Student: Which surface of the target does this nanobody cover? The target is a bacterial metal-dependent transcriptional regulator.

Its sequence is: MVENRLSSGLEDYLECIYNNIQNKGSVKAIDISRELNVSRASVTDALKRLASKGYISYERYGKINLLDTGIEKSQTVIEKHQILTTFFEKILKLSKKEATENACRIEHVITENAFTQLKRFLND

The starting nanobody is: QLQLVESGGGLVQAGGSLRLSCTASGSARLMGWFRQGPGKEREFVAVINLRSGGTYYVDSVKGRFTISRDNAKNTLYLQMNSLKSEDTAVYYCAAFDKDTLEYKYWGKGTRVTVSS

Here is the predicted structure of the unmutated complex.
Amino acid sequence: MVENRLSSGLEDYLECIYNNIQNKGSVKAIDISRELNVSRASVTDALKRLASKGYISYERYGKINLLDTGIEKSQTVIEKHQILTTFFEKILKLSKKEATENACRIEHVITENAFTQLKRFLND
Amino acid sequence: QLQLVESGGGLVQAGGSLRLSCTASGSARLMGWFRQGPGKEREFVAVINLRSGGTYYVDSVKGRFTISRDNAKNTLYLQMNSLKSEDTAVYYCAAFDKDTLEYKYWGKGTRVTVSS
């Protein structure tokens, strides 16, 4: 079964883009490089990959726009982060630091069914 | 399961036009076109939000390609004008899956060759 999903690294880039656009109205490659502590070459490669996969529009003069697919993906990754952090911190009684670290590791790889069941558990 | 079937590919001289079609066995909210040129990775070309009508294009095709739909025929189109040799590729129709958040459904592709 061939899977066509974003890598965990690319999802981190997409989330960074989303948060900057939501909070600041725009985002540039240098902001991403600084925030994620990665080289500008790595940012350029990630932006080209995200654009080639149909999640963003990356224009000639550095303008980055989220496409509807990118918005949907970003919102879901952010929700997964929030729900997983709550589970680890409040249910499993981990420190905020450890809860956040595990949420970051798991949010990109948790299956949709497992995530759905986790949400249901937390709402009970 | 959503099935997608492309048609309309062929050989065309530079400067010419082609219209690609994609018939879908069901509906999706976001559908688009991707292409894979010789020795290259598959890349995004255009997408349409079937609810809002919003469209997006890769810069290299803006002004030359138009994505559209025919709701009555459940068919997606890509009108390709002013074709260039770099547009030579296998063109794929794709539909975005809301549950997996990926372009999950793909056609087998239709080949477009632009000769000089």
């Amino acid at each position: 079964m061939v899977e066509n999903r974003l890598s965990s690294g690319l999802e981190d880039y997409l989330e960074c883009i989303y948060n900057n656009i939501q909070n600041k109205g725009s985002v540039k490659a240098i902001d991403i490089s600084r925030e994620l502590n990665v080289s500008r070459a790595s940012v350029t490669d990630a932006l080209k990959r995200l654009a080639s996969k149909g999640y963003i529009s990356y224009e000639r003069y550095g303008k980055i726009n989220l496409l509807d697919t990118g918005i949907e993906k970003s919102q879901t990754v952010i929700e997964k982060h929030q729900i997983l952090t709550t589970f680890f911190e409040k249910i499993l009684k981990l420190s905020k630091k450890e809860a956040t670290e595990n949420a970051c590791r798991i949010e990109h790889v948790i299956t949709e069914n497992a995530f759905t069941q986790l949400k249901r558990f937390l709402n009970d | 399961q959503l099935q997608l079937v492309e048609s309309g590919g062929g050989l065309v001289q530079a400067g010419g036009s082609l219209r690609l079609s994609c018939t879908a066995s069901g509906s999706a909210r976001l559908m688009g076109w991707f292409r894979q040129g010789p020795g290259k990775e598959r890349e995004f070309v255009a997408v349409i939000n079937l609810r809002s009508g919003g469209t997006y294009y890769v810069d290299s095709v803006k002004g030359r390609f138009t994505i559209s739909r025919d709701n009555a025929k459940n068919t997606l189109y890509l009108q390709m004008n002013s074709l260039k040799s770099e547009d030579t590729a296998v063109y794929y129709c794709a539909a975005f899956d809301k549950d997996t958040l990926e372009y999950k459904y793909w056609g087998k592709g239709t080949r477009v060759t632009v000769s000089s």

Tutor: It covers a patch of helices, loops and a strand, where the target's Tyr55, Leu67 and Thr69 offer packing surfaces among the charged Asp68, Glu72 and Lys73. Numbering runs sequentially along each chain, without an antibody scheme. Every structure and binding effect we discuss is computed, not measured. Each trial mutates the best binder so far, which we call the reference.

Student: After the Arg29Asp/Phe96Gln mutations, does binding to the target go down?

Tutor: Yes, predicted binding goes down. In the reference, binder Arg29 forms a salt bridge with target Glu72, and binder Phe96 rests against target Tyr55 and Thr69. The variant has no reliable bound arrangement. Aspartate could repel the glutamate, and glutamine gives up an aromatic surface, but their effects cannot be separated here. The starting design stays the reference.

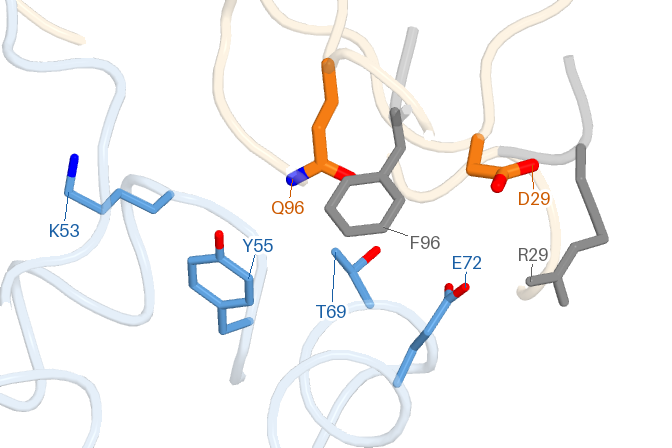
Arg29Asp/Phe96Gln, with old side chains in gray, new ones in orange, and target Lys53, Tyr55, Thr69 and Glu72 in blue. Only one of the repeated predictions is pictured each time, with dashes for its possible hydrogen bonds; only those that persist from model to model count as bonds in the text.

Student: Would you expect Leu101Tyr to destabilise the complex?

Tutor: Yes, the complex is predicted to be less stable, so the mutation is dropped. Binder Leu101 lies against target Glu72, Lys73 and Thr76, while its backbone hydrogen-bonds to target Tyr55 and Lys73. With tyrosine, the binder cannot be placed confidently. Perhaps the larger ring is hard to accommodate in this design.

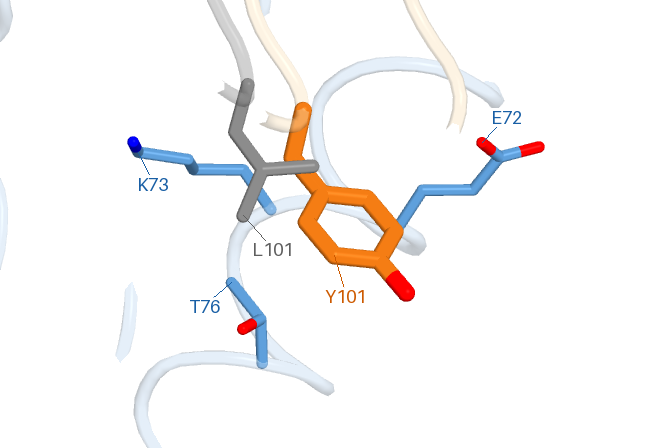
Leu101Tyr beside target Glu72, Lys73 and Thr76.

Student: How is binding affected by Arg51Asn?

Tutor: Positively, in the prediction, and this becomes the reference. Neither residue at binder position 51 keeps a steady hold on the target, so direct contacts don't explain the gain. Elsewhere, the backbone hydrogen bond to target Lys73 passes from binder Leu101 to Thr100. Binder Leu30 leaves target Thr69, and binder Glu102 is no longer near target Glu11, which may ease repulsion.

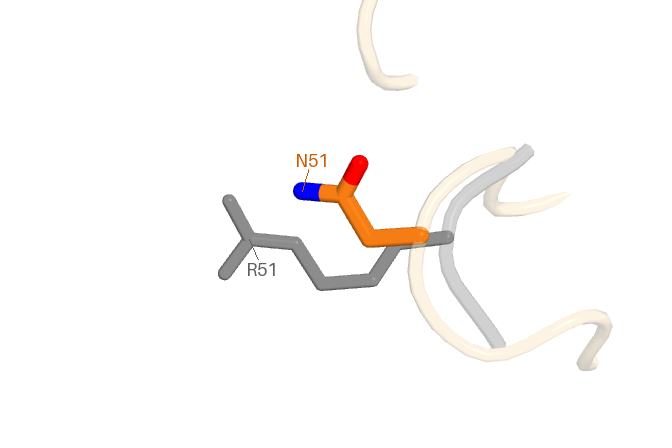
Arg51Asn, with no target residue near enough to draw.

Student: With Asn51 in the binder, does binding go down after Leu101Tyr?

Tutor: No, predicted binding goes up instead, and the tyrosine is kept. It lies against target Glu72, Lys73 and Thr76 as leucine does, though the backbone hydrogen bond to target Tyr55 is lost. Binder Leu30 regains target Thr69, and binder Thr100 loses its bond to target Lys73. The ring may cover this helix face more fully. Only Arg51Asn distinguishes this trial from the earlier Leu101Tyr, so a mutation's value can depend on its background.

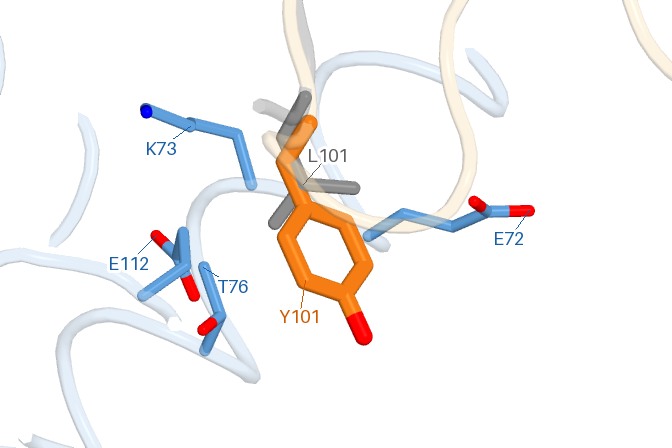
Leu101Tyr with target Glu72, Lys73, Thr76 and Glu112.

Student: Would you expect Tyr56Ile to destabilise the complex?

Tutor: Yes, predicted stability falls sharply, so the reference stands. Binder Tyr56 leans on target Leu67, and the isoleucine variant has no dependable placement. Isoleucine is hydrophobic too, but its shorter, branched shape may fit this spot poorly.

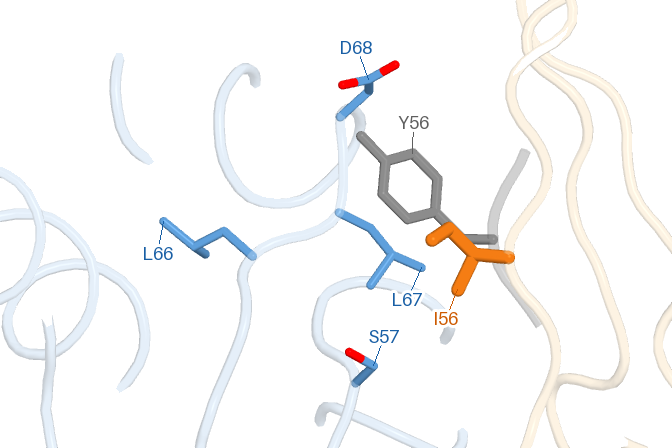
Tyr56Ile near target Ser57, Leu66, Leu67 and Asp68.

Student: How is binding affected by Arg29Asn/Tyr101Leu?

Tutor: Very negatively, according to the prediction, and neither mutation is kept. The pair removes the charge that pairs with target Glu72 and the ring lying along target Glu72, Lys73 and Thr76. The variant's position is uncertain. Both changes plausibly loosen the grip on the same helix.

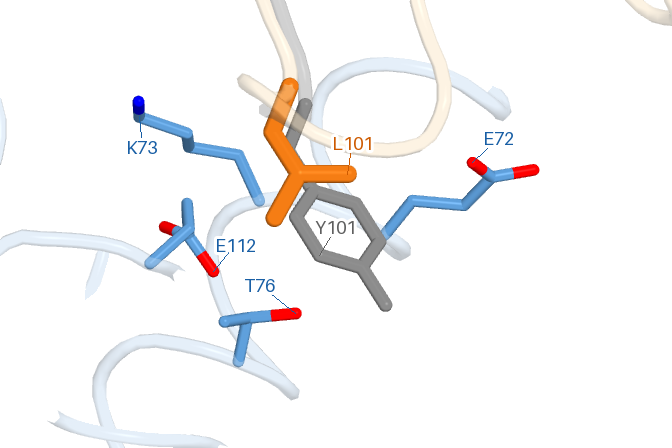
The Tyr101Leu part of the pair, with target Glu72, Lys73, Thr76 and Glu112.

Student: After Tyr103Thr, does binding go down?

Tutor: Yes, computed binding goes down a long way, so tyrosine stays. Binder Tyr103 sits against target Gly54 and Thr69, and no trustworthy complex emerges with threonine. The small side chain probably cannot span the surface that the ring covers.

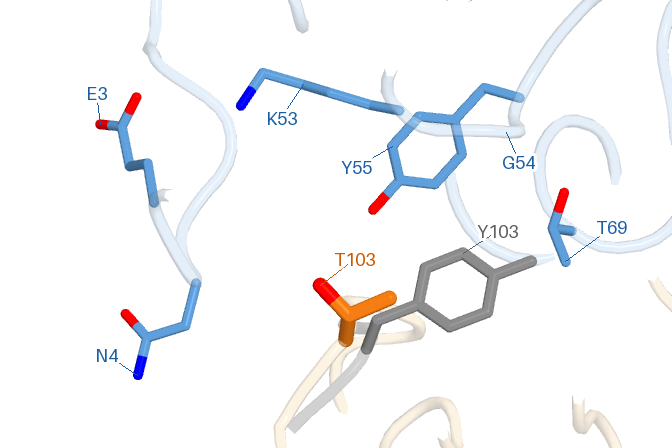
Tyr103Thr among target Asn4, Lys53, Gly54, Tyr55 and Thr69.

Student: Would you expect Asp99Ser/Tyr101Leu to destabilise the complex?

Tutor: Yes, it is predicted to be much less stable, and the pair is discarded. Binder Asp99 only grazes target Glu112, whereas binder Tyr101 rests on target Glu72, Lys73 and Thr76. The variant's contacts cannot be read reliably. Losing the ring is the natural suspect, but this trial doesn't isolate it.

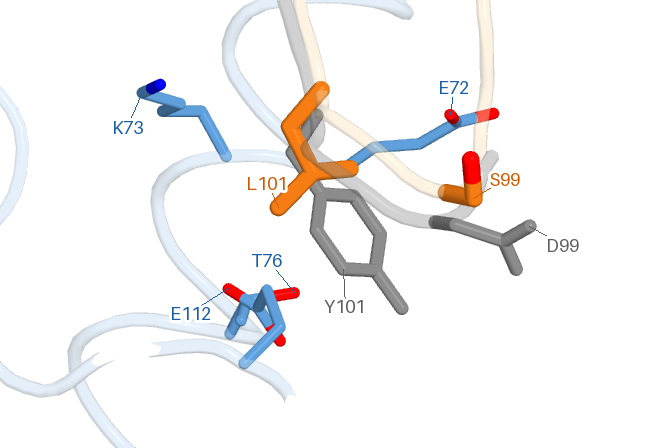
Asp99Ser/Tyr101Leu beside target Glu72, Lys73, Thr76 and Glu112.

Student: How is binding affected by Leu30Gln/Asn49Tyr?

Tutor: Predicted binding suffers badly, so the reference is unchanged. Binder Leu30 touches target Thr69, and binder Asn49 hydrogen-bonds to target Asp68. The variant finds no convincing fit. A polar group replacing leucine, a bulky ring replacing a compact hydrogen-bond partner, or both could be responsible.

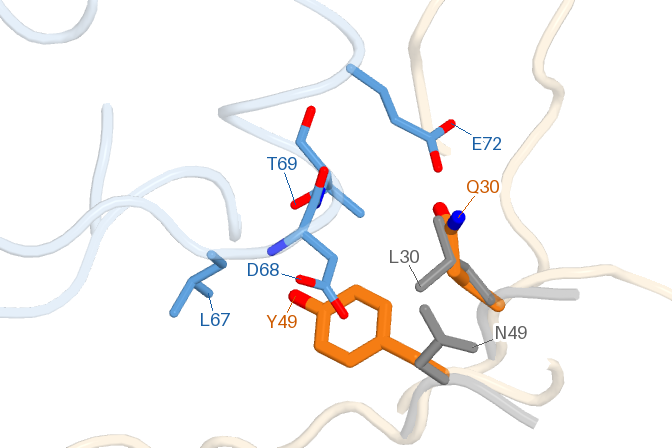
Leu30Gln/Asn49Tyr laid onto the reference's pose, with target Leu67, Asp68, Thr69 and Glu72.

Student: After Gly54Lys/Glu102Asp in the binder, does binding go down?

Tutor: No, it is predicted to go up, and both mutations join the reference. Binder Gly54 has no lasting target contact, while lysine just reaches target Asp68. Binder Glu102 packs and forms a salt bridge with target Arg5, while the shorter aspartate only brushes target Asn4, Arg5 and Tyr55. A positive charge near target Asp68 may help, but such light contacts don't settle where the gain comes from.

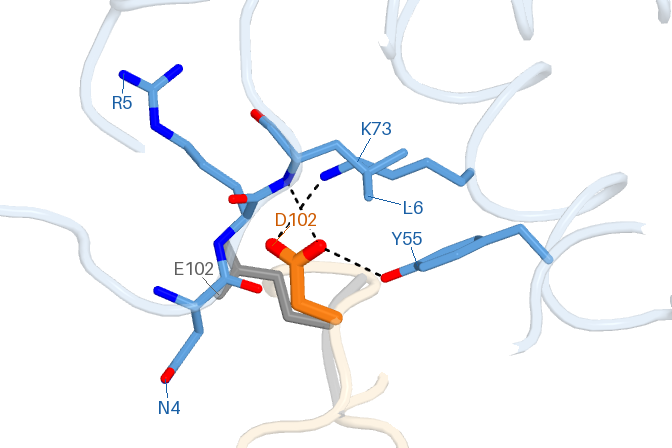
The Glu102Asp part of the pair, with target Asn4, Arg5, Leu6, Tyr55 and Lys73.

Student: Would you expect Tyr56Ile/Phe96Met to destabilise the complex?

Tutor: Yes, a large loss of stability is predicted, and both rings stay. Binder Tyr56 now lies against target Leu67 and Asp68, hydrogen-bonding to the latter, and binder Phe96 covers target Tyr55 and Thr69. The variant cannot be positioned with any certainty. Tyr56Ile is already costly alone in an earlier background, so we learn little about methionine.

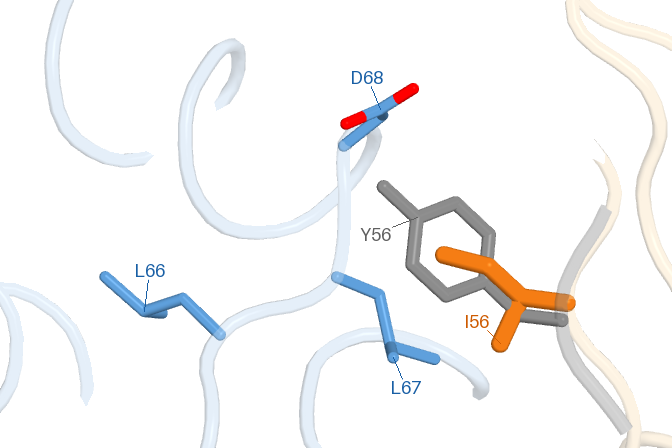
The Tyr56Ile part of the pair, with target Leu66, Leu67 and Asp68.

Student: How is binding affected by Leu30Ile/Tyr103Trp?

Tutor: Positively, as modelled, making this the new reference. Binder Ile30 keeps leucine's contact with target Thr69. Where binder Tyr103 rests on target Gly54 and Thr69, tryptophan lies against target Tyr55 and Thr69 and hydrogen-bonds to the backbone of target Lys53 and Gly54. Binder Tyr56 also trades target Asp68 for Ser57. Tryptophan's broad ring and NH donor seem well suited here, though isoleucine may share the credit.

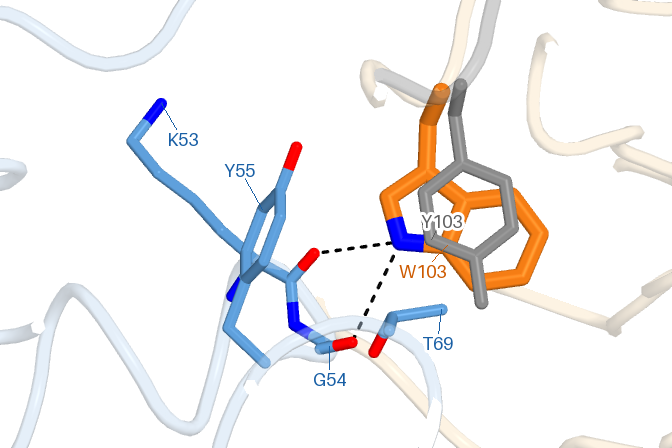
The Tyr103Trp part of the pair, with target Lys53, Gly54, Tyr55 and Thr69.

Student: After Asp99Asn, does binding go down?

Tutor: No, predicted binding stays about level, and the reference keeps aspartate. Either residue only skims target Glu112, which suggests that the charge at binder position 99 matters little.

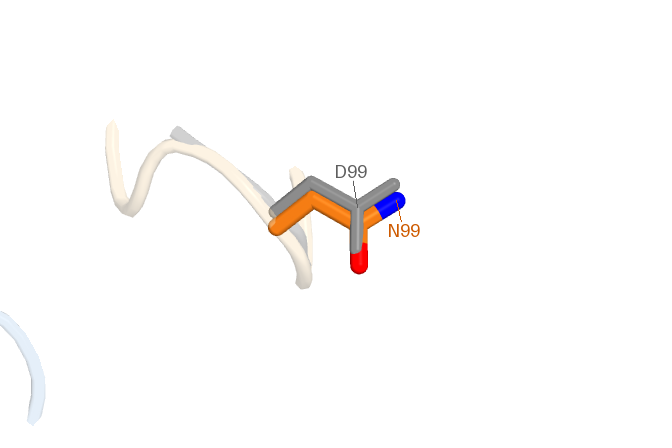
Asp99Asn, with no target residue close enough to show.

Student: Would you expect Arg29Asn/Tyr101Leu to destabilise the current complex?

Tutor: Yes, it is predicted to be less stable, so the pair is set aside. Binder Asn29 has no steady contact to replace arginine's salt bridge with target Glu72. Binder Leu101 retains tyrosine's backbone hydrogen bonds to target Tyr55 and Lys73, and its packing against target Glu72, Lys73 and Thr76. That points toward the lost salt bridge, although the smaller side chain at 101 could also contribute.

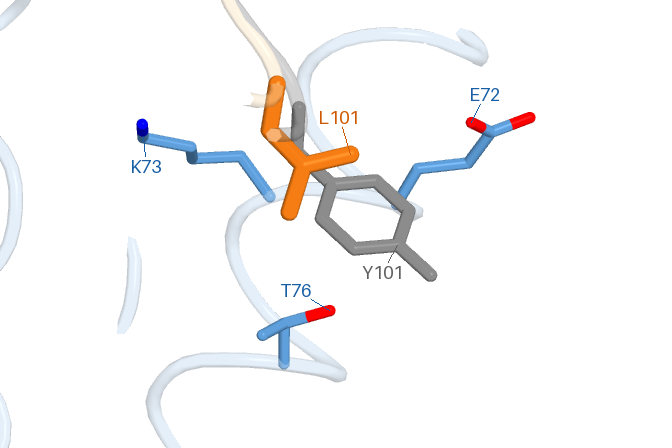
The Tyr101Leu part of the pair, against target Glu72, Lys73 and Thr76.

Student: How is binding affected by Thr100Ser?

Tutor: It isn't, really, in the prediction, and threonine stays. Both residues hydrogen-bond to target Lys73 through their backbone, so threonine's extra methyl group appears dispensable.

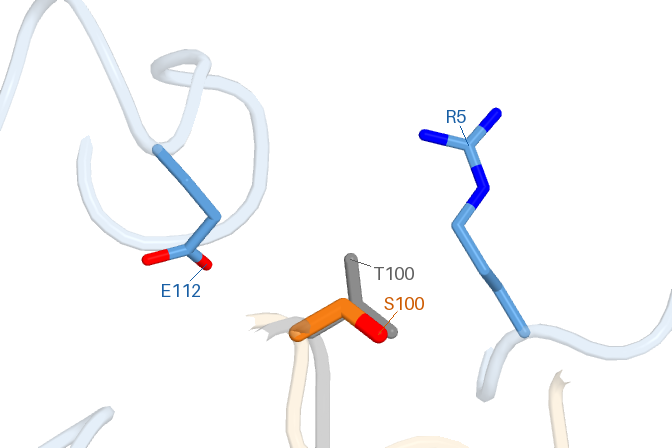
Thr100Ser with target Arg5 and Glu112.

Student: In this reference, does binding go down after Tyr56Ile?

Tutor: Yes, modelled binding goes down, and tyrosine is retained. Binder Tyr56 touches target Ser57 and Leu67, whereas isoleucine reaches only Leu67. A hydrophobic contact with that leucine is apparently not all this position supplies.

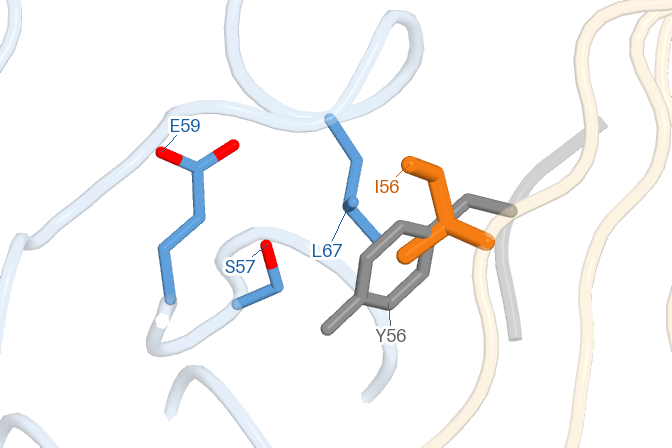
Tyr56Ile beside target Ser57, Glu59 and Leu67.

Student: Would you expect Phe96Gly/Tyr101Phe to destabilise the complex?

Tutor: Yes, strong destabilisation is predicted, and neither is carried forward. Glycine loses binder Phe96's packing against target Tyr55 and Thr69. Binder Phe101 keeps the helix packing and the backbone bond to target Tyr55, but not that to Lys73. Binder Trp103 also loses its bond to target Gly54, binder Asp102 nears the like-charged target Glu11, and binder Thr100 meets target Glu112. The gap left at 96 is the likeliest cause, though it isn't tested alone.

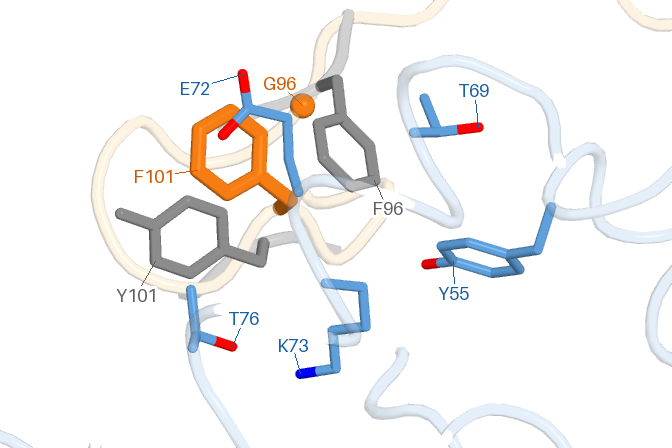
Phe96Gly/Tyr101Phe with target Tyr55, Thr69, Glu72, Lys73 and Thr76.

Student: How is binding affected by Tyr56Met/Thr100Tyr?

Tutor: Negatively, by the prediction, so the reference holds. Binder Met56 keeps target Leu67 but misses Ser57. Binder Tyr100 settles against target Glu112 and gives up threonine's backbone hydrogen bond to target Lys73. Either change could account for the decline.

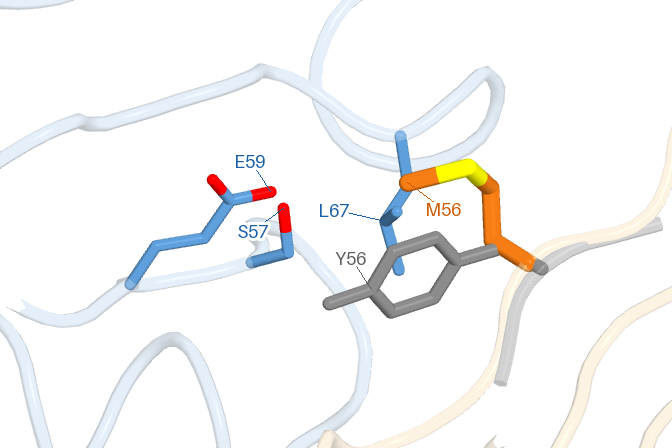
The Tyr56Met part of the pair, near target Ser57, Glu59 and Leu67.

Student: After Tyr56Arg, does binding go down?

Tutor: No, it is predicted to stay roughly level, and the reference keeps tyrosine. Like isoleucine, arginine touches target Leu67 and loses Ser57, so that lost contact alone cannot explain isoleucine's result. A long side chain with a flat, polar end, which tyrosine and arginine share, may be what suits this spot.

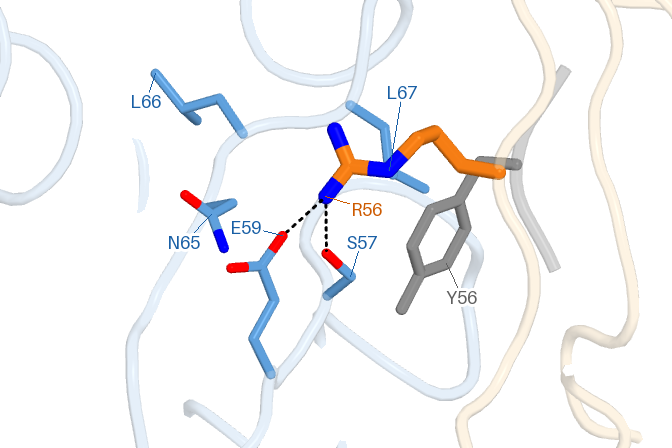
Tyr56Arg with target Ser57, Glu59, Asn65, Leu66 and Leu67.

Student: Which design comes out best overall?

Tutor: The one carrying Leu30Ile/Arg51Asn/Gly54Lys/Leu101Tyr/Glu102Asp/Tyr103Trp. It is predicted to bind far better than the start, with a confidently modelled interface.

Its sequence is: QLQLVESGGGLVQAGGSLRLSCTASGSARIMGWFRQGPGKEREFVAVINLNSGKTYYVDSVKGRFTISRDNAKNTLYLQMNSLKSEDTAVYYCAAFDKDTYDWKYWGKGTRVTVSS

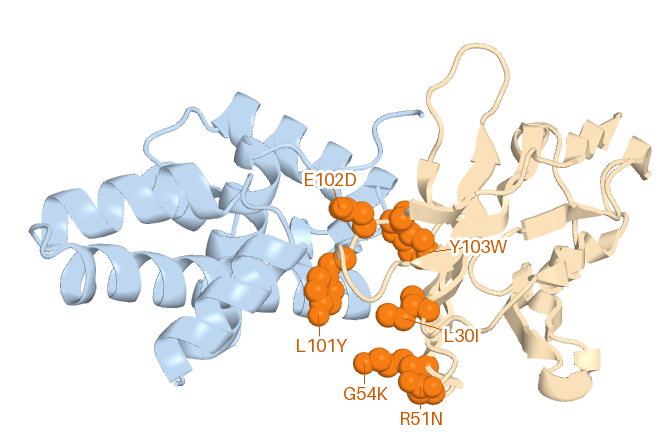
The whole final complex, with the target in pale blue, the binder in pale orange and the side chains that differ from the start as orange spheres.

Student: So what does this target want from a binder?

Tutor: The predictions favor broad aromatic side chains: binder Phe96 and Trp103 over target Tyr55 and Thr69, and binder Tyr101 along target Glu72, Lys73 and Thr76. That tyrosine helps only once the binder has Asn51. Against target Leu67, binder position 56 does about equally well with tyrosine or arginine. Binder Phe34, Phe44 and Trp106 add packing but are untested.

Around these, the favored design matches the target's charges, pairing binder Arg29 with target Glu72, binder Lys54 with target Asp68, binder Lys62 with target Glu59, and binder Asp102 with target Lys73. Binder Ile30 touches target Thr69, and binder Asn49 hydrogen-bonds to target Asp68. No trial isolates the worth of these contacts. Binder positions 99 and 100 tolerate conservative swaps.

The predictions argue most directly against isoleucine at 56 and a small residue like threonine at 103. From paired mutations, they also discourage removing the ring at 96 or the positive charge at 29, and combining a polar residue at 30 with a bulky one at 49.